# Side-chain substitutions in a nanobody against a Pelagicoccus DUF5069 protein

The target, a DUF5069 domain-containing protein from Pelagicoccus: MNIRLPSEKLFGIYHLGRFIDKAHLKNQGKLSEEYLASFCSPKGLDGLFIDFFKLDQEEFLEAVANSSDTARDQEIVSWVLSKVSEEQIEEWNEFAFNLGRPGTPSRERFEQVLPVKYPNLPPDFPGTVFEAIEADEKN

The starting nanobody, numbered sequentially along the chain: QVQLVESGGGLVQAGGSLRLSCAASGFTFPIKKMAWYRQAPGKEREWVAAIRTRDGDTKYADSVKGRFTISRDNAKNTVYLQMNSLKPEDTAVYYCYVFALDRYWGQGTQVTVSA

Backbone model:
């Protein structure tokens, strides 16, 4: 299963490419049980993306489902840009890049999630959510 | 410890004015934006006004343009919302918001505008 990392930007937007990949695989019935269980969880990156930009989750999923195989990224980027500003994207990128970083509000919840979601990482893993996903998926 | 302390809410008659304040303290990361949101009963929290700290640029929701003014004390991490020509539909809990690597919310202050 080939999905982009959340740290890979699509048209300057963190996580969007990964979110598209997961939504597309889900629509084809090819998203693994592991990823399906957390798909669009309100406290994960998918749900935070939707909440941060005040997007409609079902509208996003439907946009991906209706997208062409040859221009999916371009079509979904256009959809997002019709609803969000460059300033919102800059703030999302800073927020997402720092999610789970020590000293931020998200760290407390992330520490609770670490041993459950990332059991192969150290229980005192010092990195962010982006870094945890990258480390976990190297296996 | 990070703290956001709101004040200035209350009961006021339609056409009246209120001034909200939010004092931000304990931040170890630079504050990039301060804002006000509000939530009326049974509705989702909605954005009202924002000020960018680096240059003081302000933005407003259409529903409050011309009636509300957001401002910031240059020497302090304190943001204000001057609310004039208040209407019953402005009745809500008003929340202070700060962006500094992450999103920070105050506890809220009640504003009630009677007919």
């Amino acid at each position: 299963m080939n999905i982009r990392l959340p740290s890979e930007k699509l048209f300057g937007i963190y996580h969007l490419g990964r979110f598209i990949d997961k939504a597309h695989l889900k629509n084809q019935g090819k998203l693994s049980e592991e990823y399906l269980a957390s798909f669009c969880s309100p406290k994960g990156l998918d749900g935070l993306f939707i909440d941060f930009f005040k997007l409609d989750q079902e509208e996003f999923l439907e946009a991906v489902a209706n997208s062409s195989d040859t221009a999916r990224d371009q079509e979904i980027v256009s959809w997002v840009l019709s609803k969000v500003s460059e300033e919102q994207i800059e703030e999302w990128n800073e927020f997402a890049f720092n999610l789970g970083r020590p000293g931020t509000p998200s760290r407390e919840r992330f520490e609770q999630v670490l041993p459950v979601k990332y059991p192969n990482l150290p229980p005192d893993f010092p990195g962010t959510v982006f870094e945890a996903i990258e480390a976990d998926e190297k296996n | 410890q990070v703290q956001l302390v709101e004040s200035g809410g209350g009961l006021v008659q339609a056409g009246g004015s209120l001034r909200l304040s939010c004092a931000a303290s304990g931040f170890t990361f630079p504050i990039k934006k301060m804002a006000w949101y509000r939530q009326a009963p049974g509705k989702e929290r909605e954005w009202v006004a924002a000020i960018r700290t680096r240059d003081g640029d302000t933005k407003y929701a259409d529903s409050v343009k011309g009636r509300f003014t957001i401002s910031r004390d240059n020497a302090k991490n304190t943001v204000y919302l001057q609310m004039n020509s208040l209407k019953p539909e402005d009745t809500a809990v008003y929340y202070c918001y700060v962006f500094a690597l992450d999103r920070y919310w105050g506890q809220g202050t009640q504003v009630t505008v009677s007919a």

All structures here were computed, and every statement about binding is a prediction drawn from a modeled interface, not a measurement.

## CDR3 and the target's helices

The first mutant, F99L, replaced a CDR3 phenylalanine that packed against the target's helical residues E91, E94 and F95. Predicted affinity was far lower than for the starting design. The mutant could not be placed reliably on the target. Leucine is also hydrophobic, so the ring's size and flat shape probably mattered.

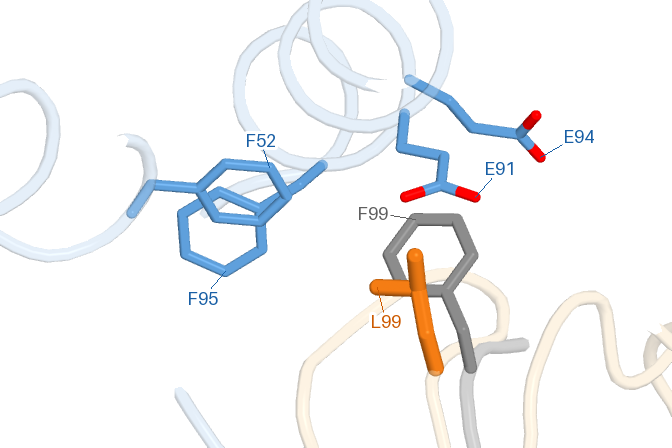
F99L near target F52, E91, E94 and F95, with the old side chain gray, the new one orange and target residues blue. These views use one predicted model apiece and draw its polar contacts as dashes; the text counts only contacts that most of the models share.

D102L changed a CDR3 aspartate that lay against target F95 and P105 and hydrogen-bonded to S106, including its backbone. Predicted affinity fell steeply, and no dependable binding mode emerged. Leucine cannot accept hydrogen bonds, which may make it a poor fit for this partly polar spot.

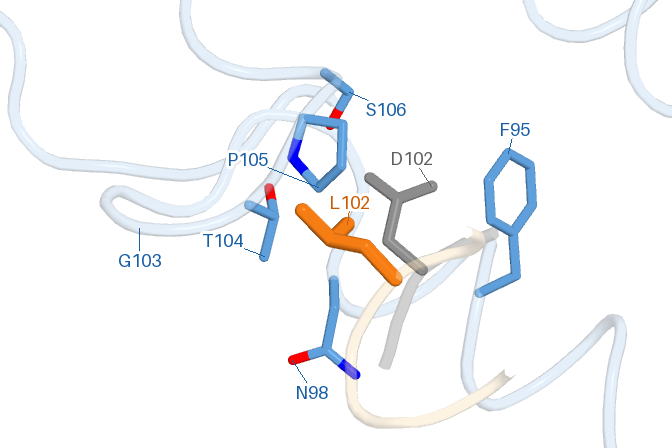
D102L overlaid on the earlier pose, near target F95, P105 and S106.

Next door, the nanobody's R103 formed a salt bridge with target D51 and packed against F52. R103F gave a much lower predicted affinity, with an uncertain pose. A ring could in principle pack against F52, but it offers no charge to an acidic neighbor.

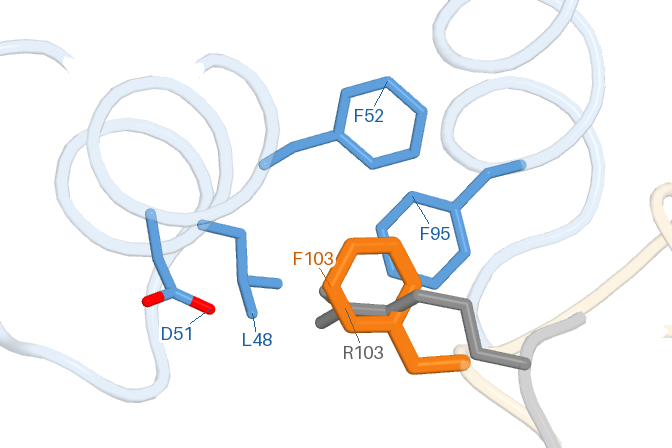
R103F beside target L48, D51, F52 and F95.

R103K kept a positive charge where arginine had met target D51 and F52. Predicted affinity was lower, though by less than with phenylalanine, and the pose was again unresolved. Charge seemed to be only part of the requirement: lysine lacks arginine's flat guanidinium group, which can donate several hydrogen bonds and lie against a ring.

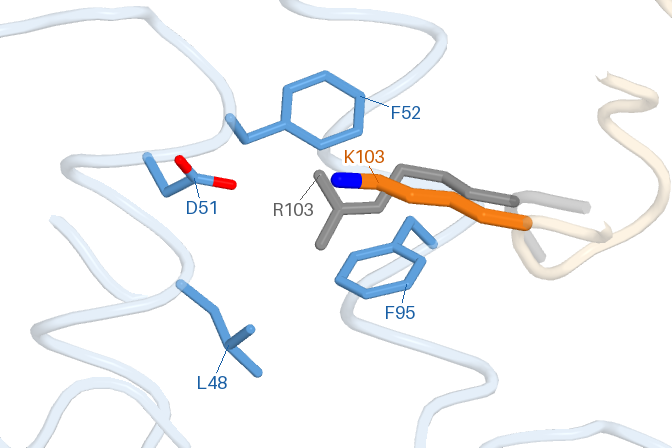
R103K beside target L48, D51, F52 and F95.

## CDR1 and CDR3 around the acidic patch

One mutant combined K33F in CDR1 with L101K in CDR3. K33 had formed a salt bridge with target E91, while L101 had packed against target E94 and N98. Together they gave a far lower predicted affinity and no trustworthy complex. Losing the charge pair, changing the packing, or both could have been responsible.

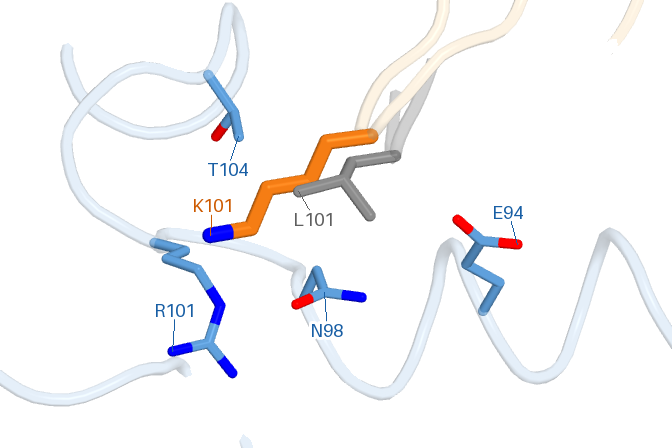
L101K from the double mutant, overlaid on the earlier pose near target E94, N98, R101 and T104.

R103N put a short amide in place of the arginine that reached target D51 and F52. Predicted affinity dropped sharply, and the model settled on no clear arrangement. Polarity without length or charge was apparently insufficient.

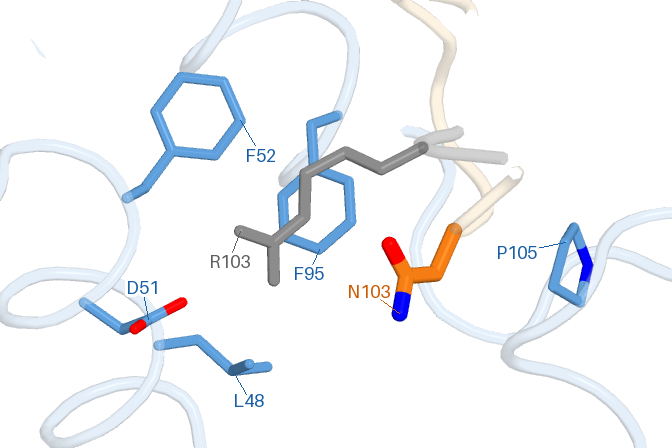
R103N overlaid on the earlier pose, near target D51, F52 and F95.

L101N exchanged the leucine resting on target E94 and N98 for a polar residue of similar size. The result was a much lower predicted affinity, with no reliable contacts to inspect. The position probably depended on nonpolar surface, which asparagine largely lacks.

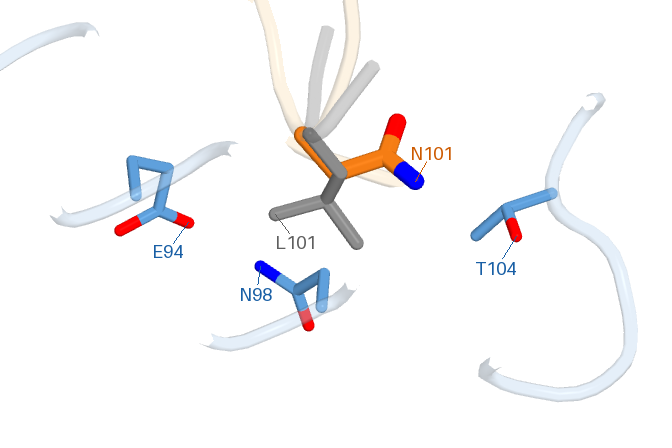
L101N beside target E94, N98 and T104.

F99R introduced a positive charge where the ring had lain against target E91, E94 and F95. Despite the two glutamates, predicted affinity was far lower and the pose uncertain. Nearby acids do not always call for a base, since their carbon stems can also serve as a packing surface.

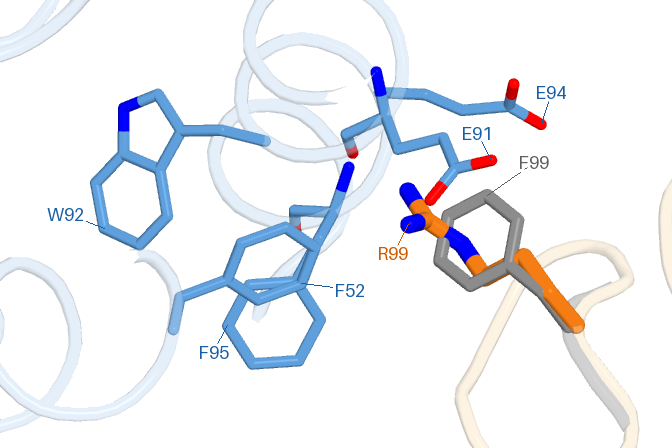
F99R overlaid on the earlier pose, near target E91, W92, E94 and F95.

K33M replaced the lysine paired with target E91 by a neutral chain of similar length. Predicted affinity fell a long way, and the mutant found no convincing placement. With shape roughly preserved, the missing charge was the likeliest cause.

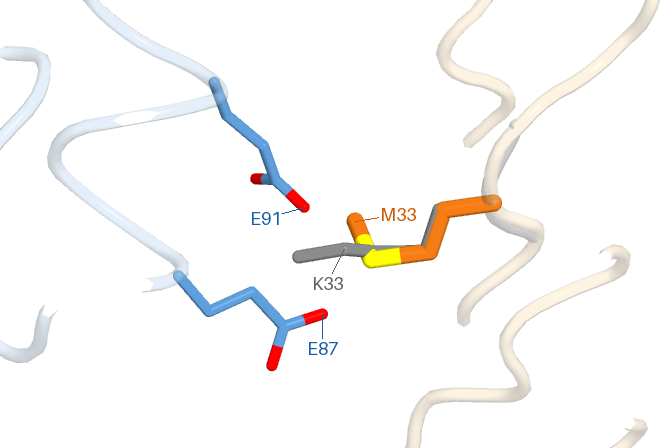
K33M overlaid on the earlier pose, near target E87 and E91.

L101D placed an acid where leucine had touched target E94 and N98. This too left predicted affinity far lower and the complex ill-defined. Besides giving up nonpolar surface, aspartate may have been repelled by E94.

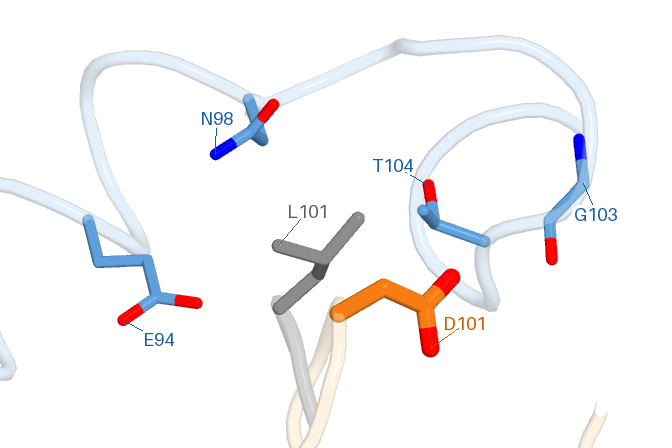
L101D overlaid on the earlier pose, near target E94, N98, G103 and T104.

With F99N, a small amide took over from the ring on target E91, E94 and F95. Predicted affinity was much lower, and no firm pose was found. Hydrophobic, charged and polar replacements had now all fared poorly, pointing to a need for the aromatic ring.

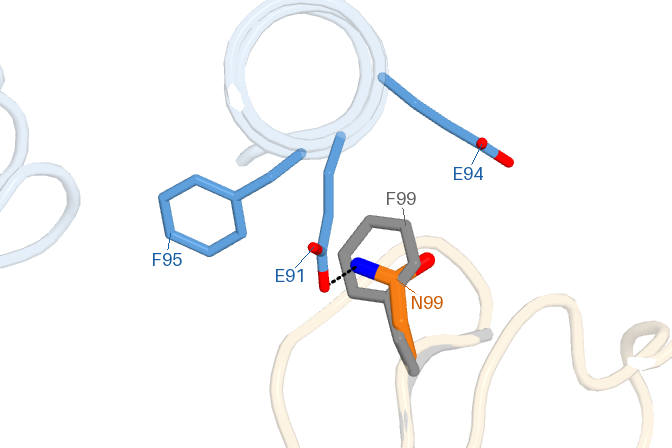
F99N beside target E91, E94 and F95.

D102T offered a hydroxyl instead of the carboxylate that sat by target F95 and P105 and bonded to S106. A large fall in predicted affinity followed, with the placement in doubt. Threonine can form hydrogen bonds, so the negative charge or the carboxylate's reach was probably what it lacked.

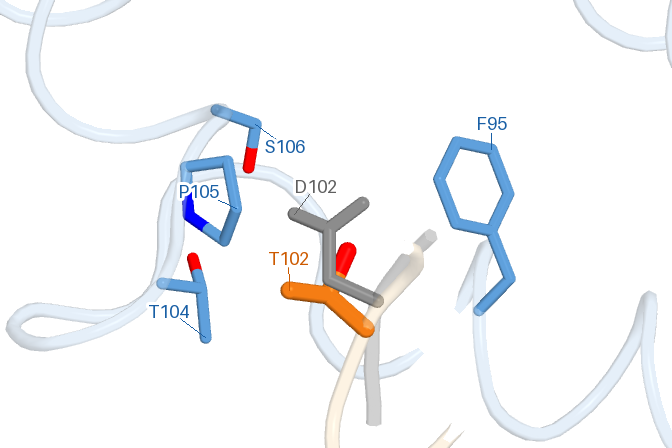
D102T overlaid on the earlier pose, near target F95, T104, P105 and S106.

K33L substituted a branched hydrophobic residue for the partner of target E91. Predicted affinity was far lower, without a credible binding mode. As with methionine, the likely cost was the salt bridge.

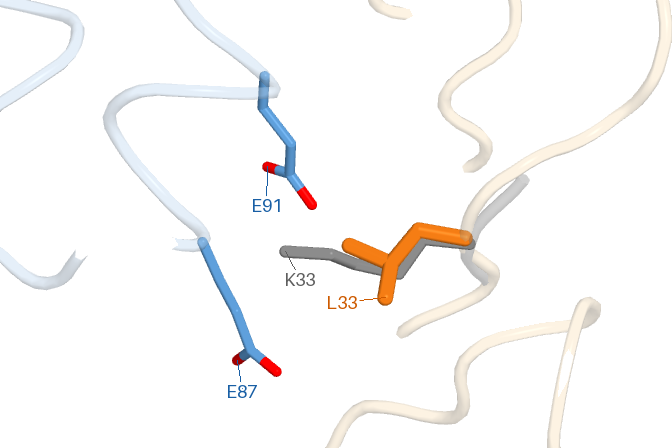
K33L beside target E87 and E91.

R103L made the residue facing target D51 and F52 purely aliphatic. Predicted affinity was again much lower and the pose unreliable. All three neutral replacements had done worse than lysine, supporting a role for positive charge. The starting design remained the running best.

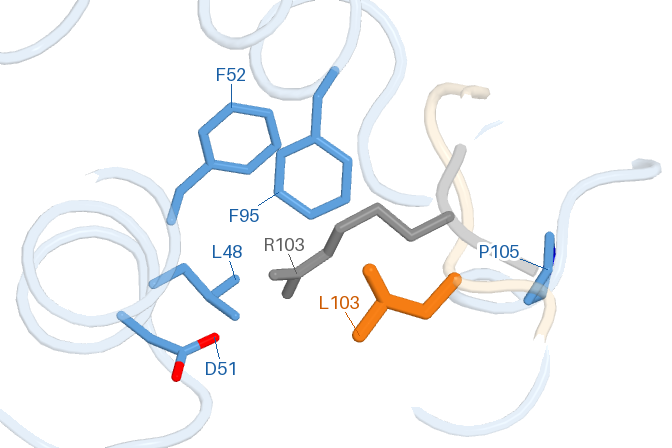
R103L overlaid on the earlier pose, near target D51, F52 and F95.

## Around the target's G103–P105 loop

F29Y added a hydroxyl to a CDR1 ring that packed against target G103. Predicted affinity was higher, and this mutant became the running best. In place of the G103 contact, Y29 hydrogen-bonded to the backbone of target P102. Loops often leave backbone groups exposed, and the hydroxyl probably helped by satisfying one.

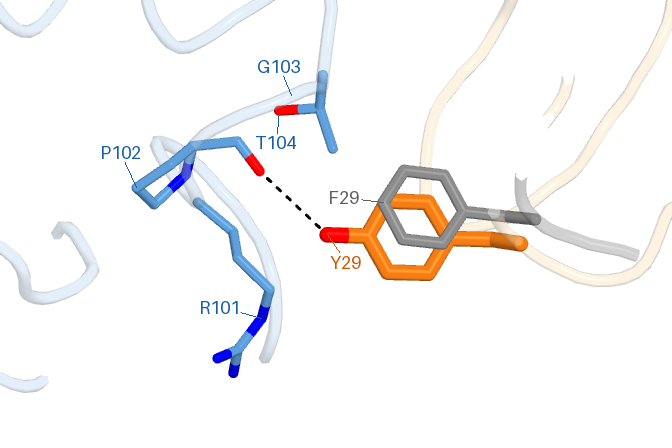
F29Y beside target R101, P102, G103 and T104.

On that background, K33R changed the lysine paired with target E91, and L101Y changed the leucine against target E94 and N98. The pair gave a higher predicted affinity and joined F29Y in the running best. R33 kept the E91 salt bridge, while Y101 packed against target N98, T104 and P105, spanning helix and loop.

Other nanobody contacts shifted too. Y29 gained packing on target P105, and Y97 both packed against and hydrogen-bonded to E91. D102 lost its packing on target T104 and P105 and its bond to the S106 backbone. The broader ring at 101 and the retained charge at 33 plausibly suited their sites, but neither substitution was tested alone, so the gain cannot be assigned to either.

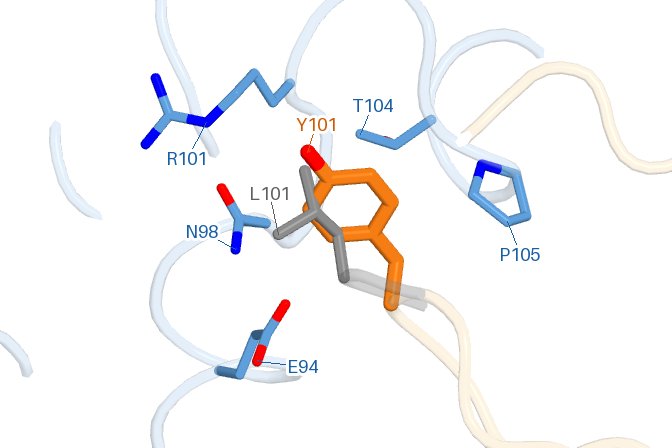
L101Y from the double mutant, beside target E94, N98, T104 and P105.

D102E lengthened by one carbon an aspartate that now packed only against target F95. Predicted affinity was higher still, and the substitution was carried into the running best. E102 packed against both F95 and P105 and formed a salt bridge with target R109, probably thanks to its extra reach. The nanobody's R103 also traded its salt bridge with target D51 for one with E91 and was no longer close to the like-charged K54, which may have contributed.

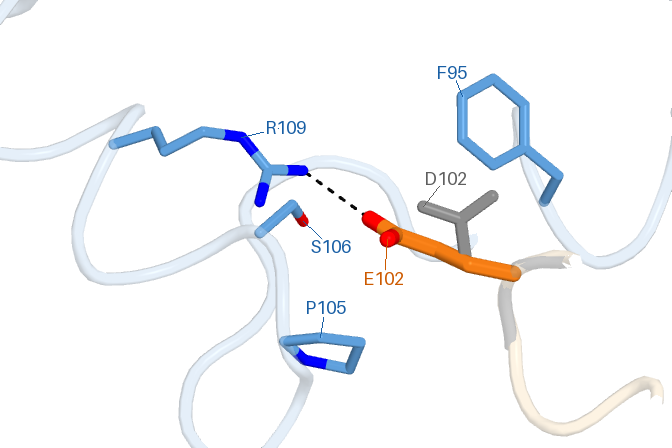
D102E beside target F95, P105, S106 and R109.

Y104F removed the hydroxyl from a CDR3 tyrosine that only grazed target P105. Predicted affinity was essentially unchanged, so the running best kept Y104. F104 did pack against P105, but a closer contact did not amount to a better design.

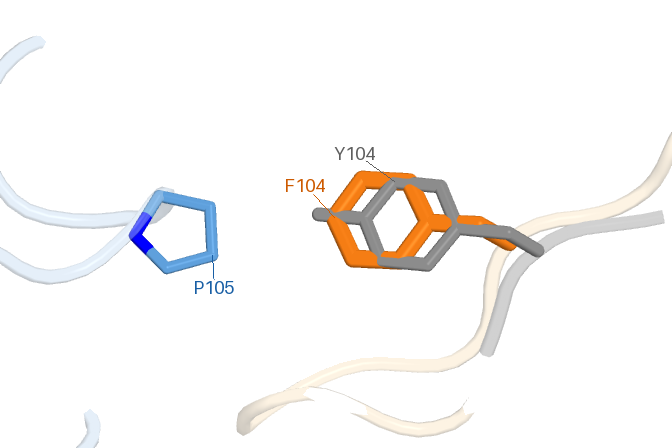
Y104F beside target P105.

## The interface as a whole

The best design overall carried F29Y, K33R, L101Y and D102E. Its predicted affinity was far higher than that of the starting nanobody, although its modeled interface was only moderately confident.

Its sequence: QVQLVESGGGLVQAGGSLRLSCAASGFTYPIKRMAWYRQAPGKEREWVAAIRTRDGDTKYADSVKGRFTISRDNAKNTVYLQMNSLKPEDTAVYYCYVFAYERYWGQGTQVTVSA

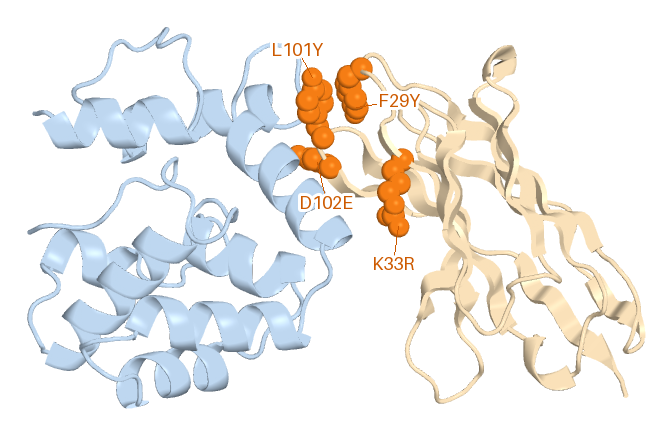
The final complex, with the target pale blue, the nanobody pale orange and the side chains that differ from the start as orange spheres.

## What this target wants from a binder

The predictions favored positive charges facing the target's acidic helix. In the final model, nanobody K32 paired with target E94, K59 with E87, and both R33 and R103 with E91, although K32 and K59 were never varied. Position 33 accepted lysine or arginine. At 103, arginine beat every alternative tried, probably because it could both pair with an acid and pack against target F52.

They also favored aromatic rings for packing: F99 against target E91 and E94, and tyrosines at 29 and 101 against the loop around target P105, with the evidence for Y101 coming only from a double mutant. Position 102 called for an acid, preferably a glutamate long enough to reach target R109. Either tyrosine or phenylalanine served at 104.

The predictions argued against neutral residues at 33, 102 or 103, against giving up the ring at 99, and against small polar or acidic residues at 101. The favored substitutions kept each position's charge or packing character while extending its reach.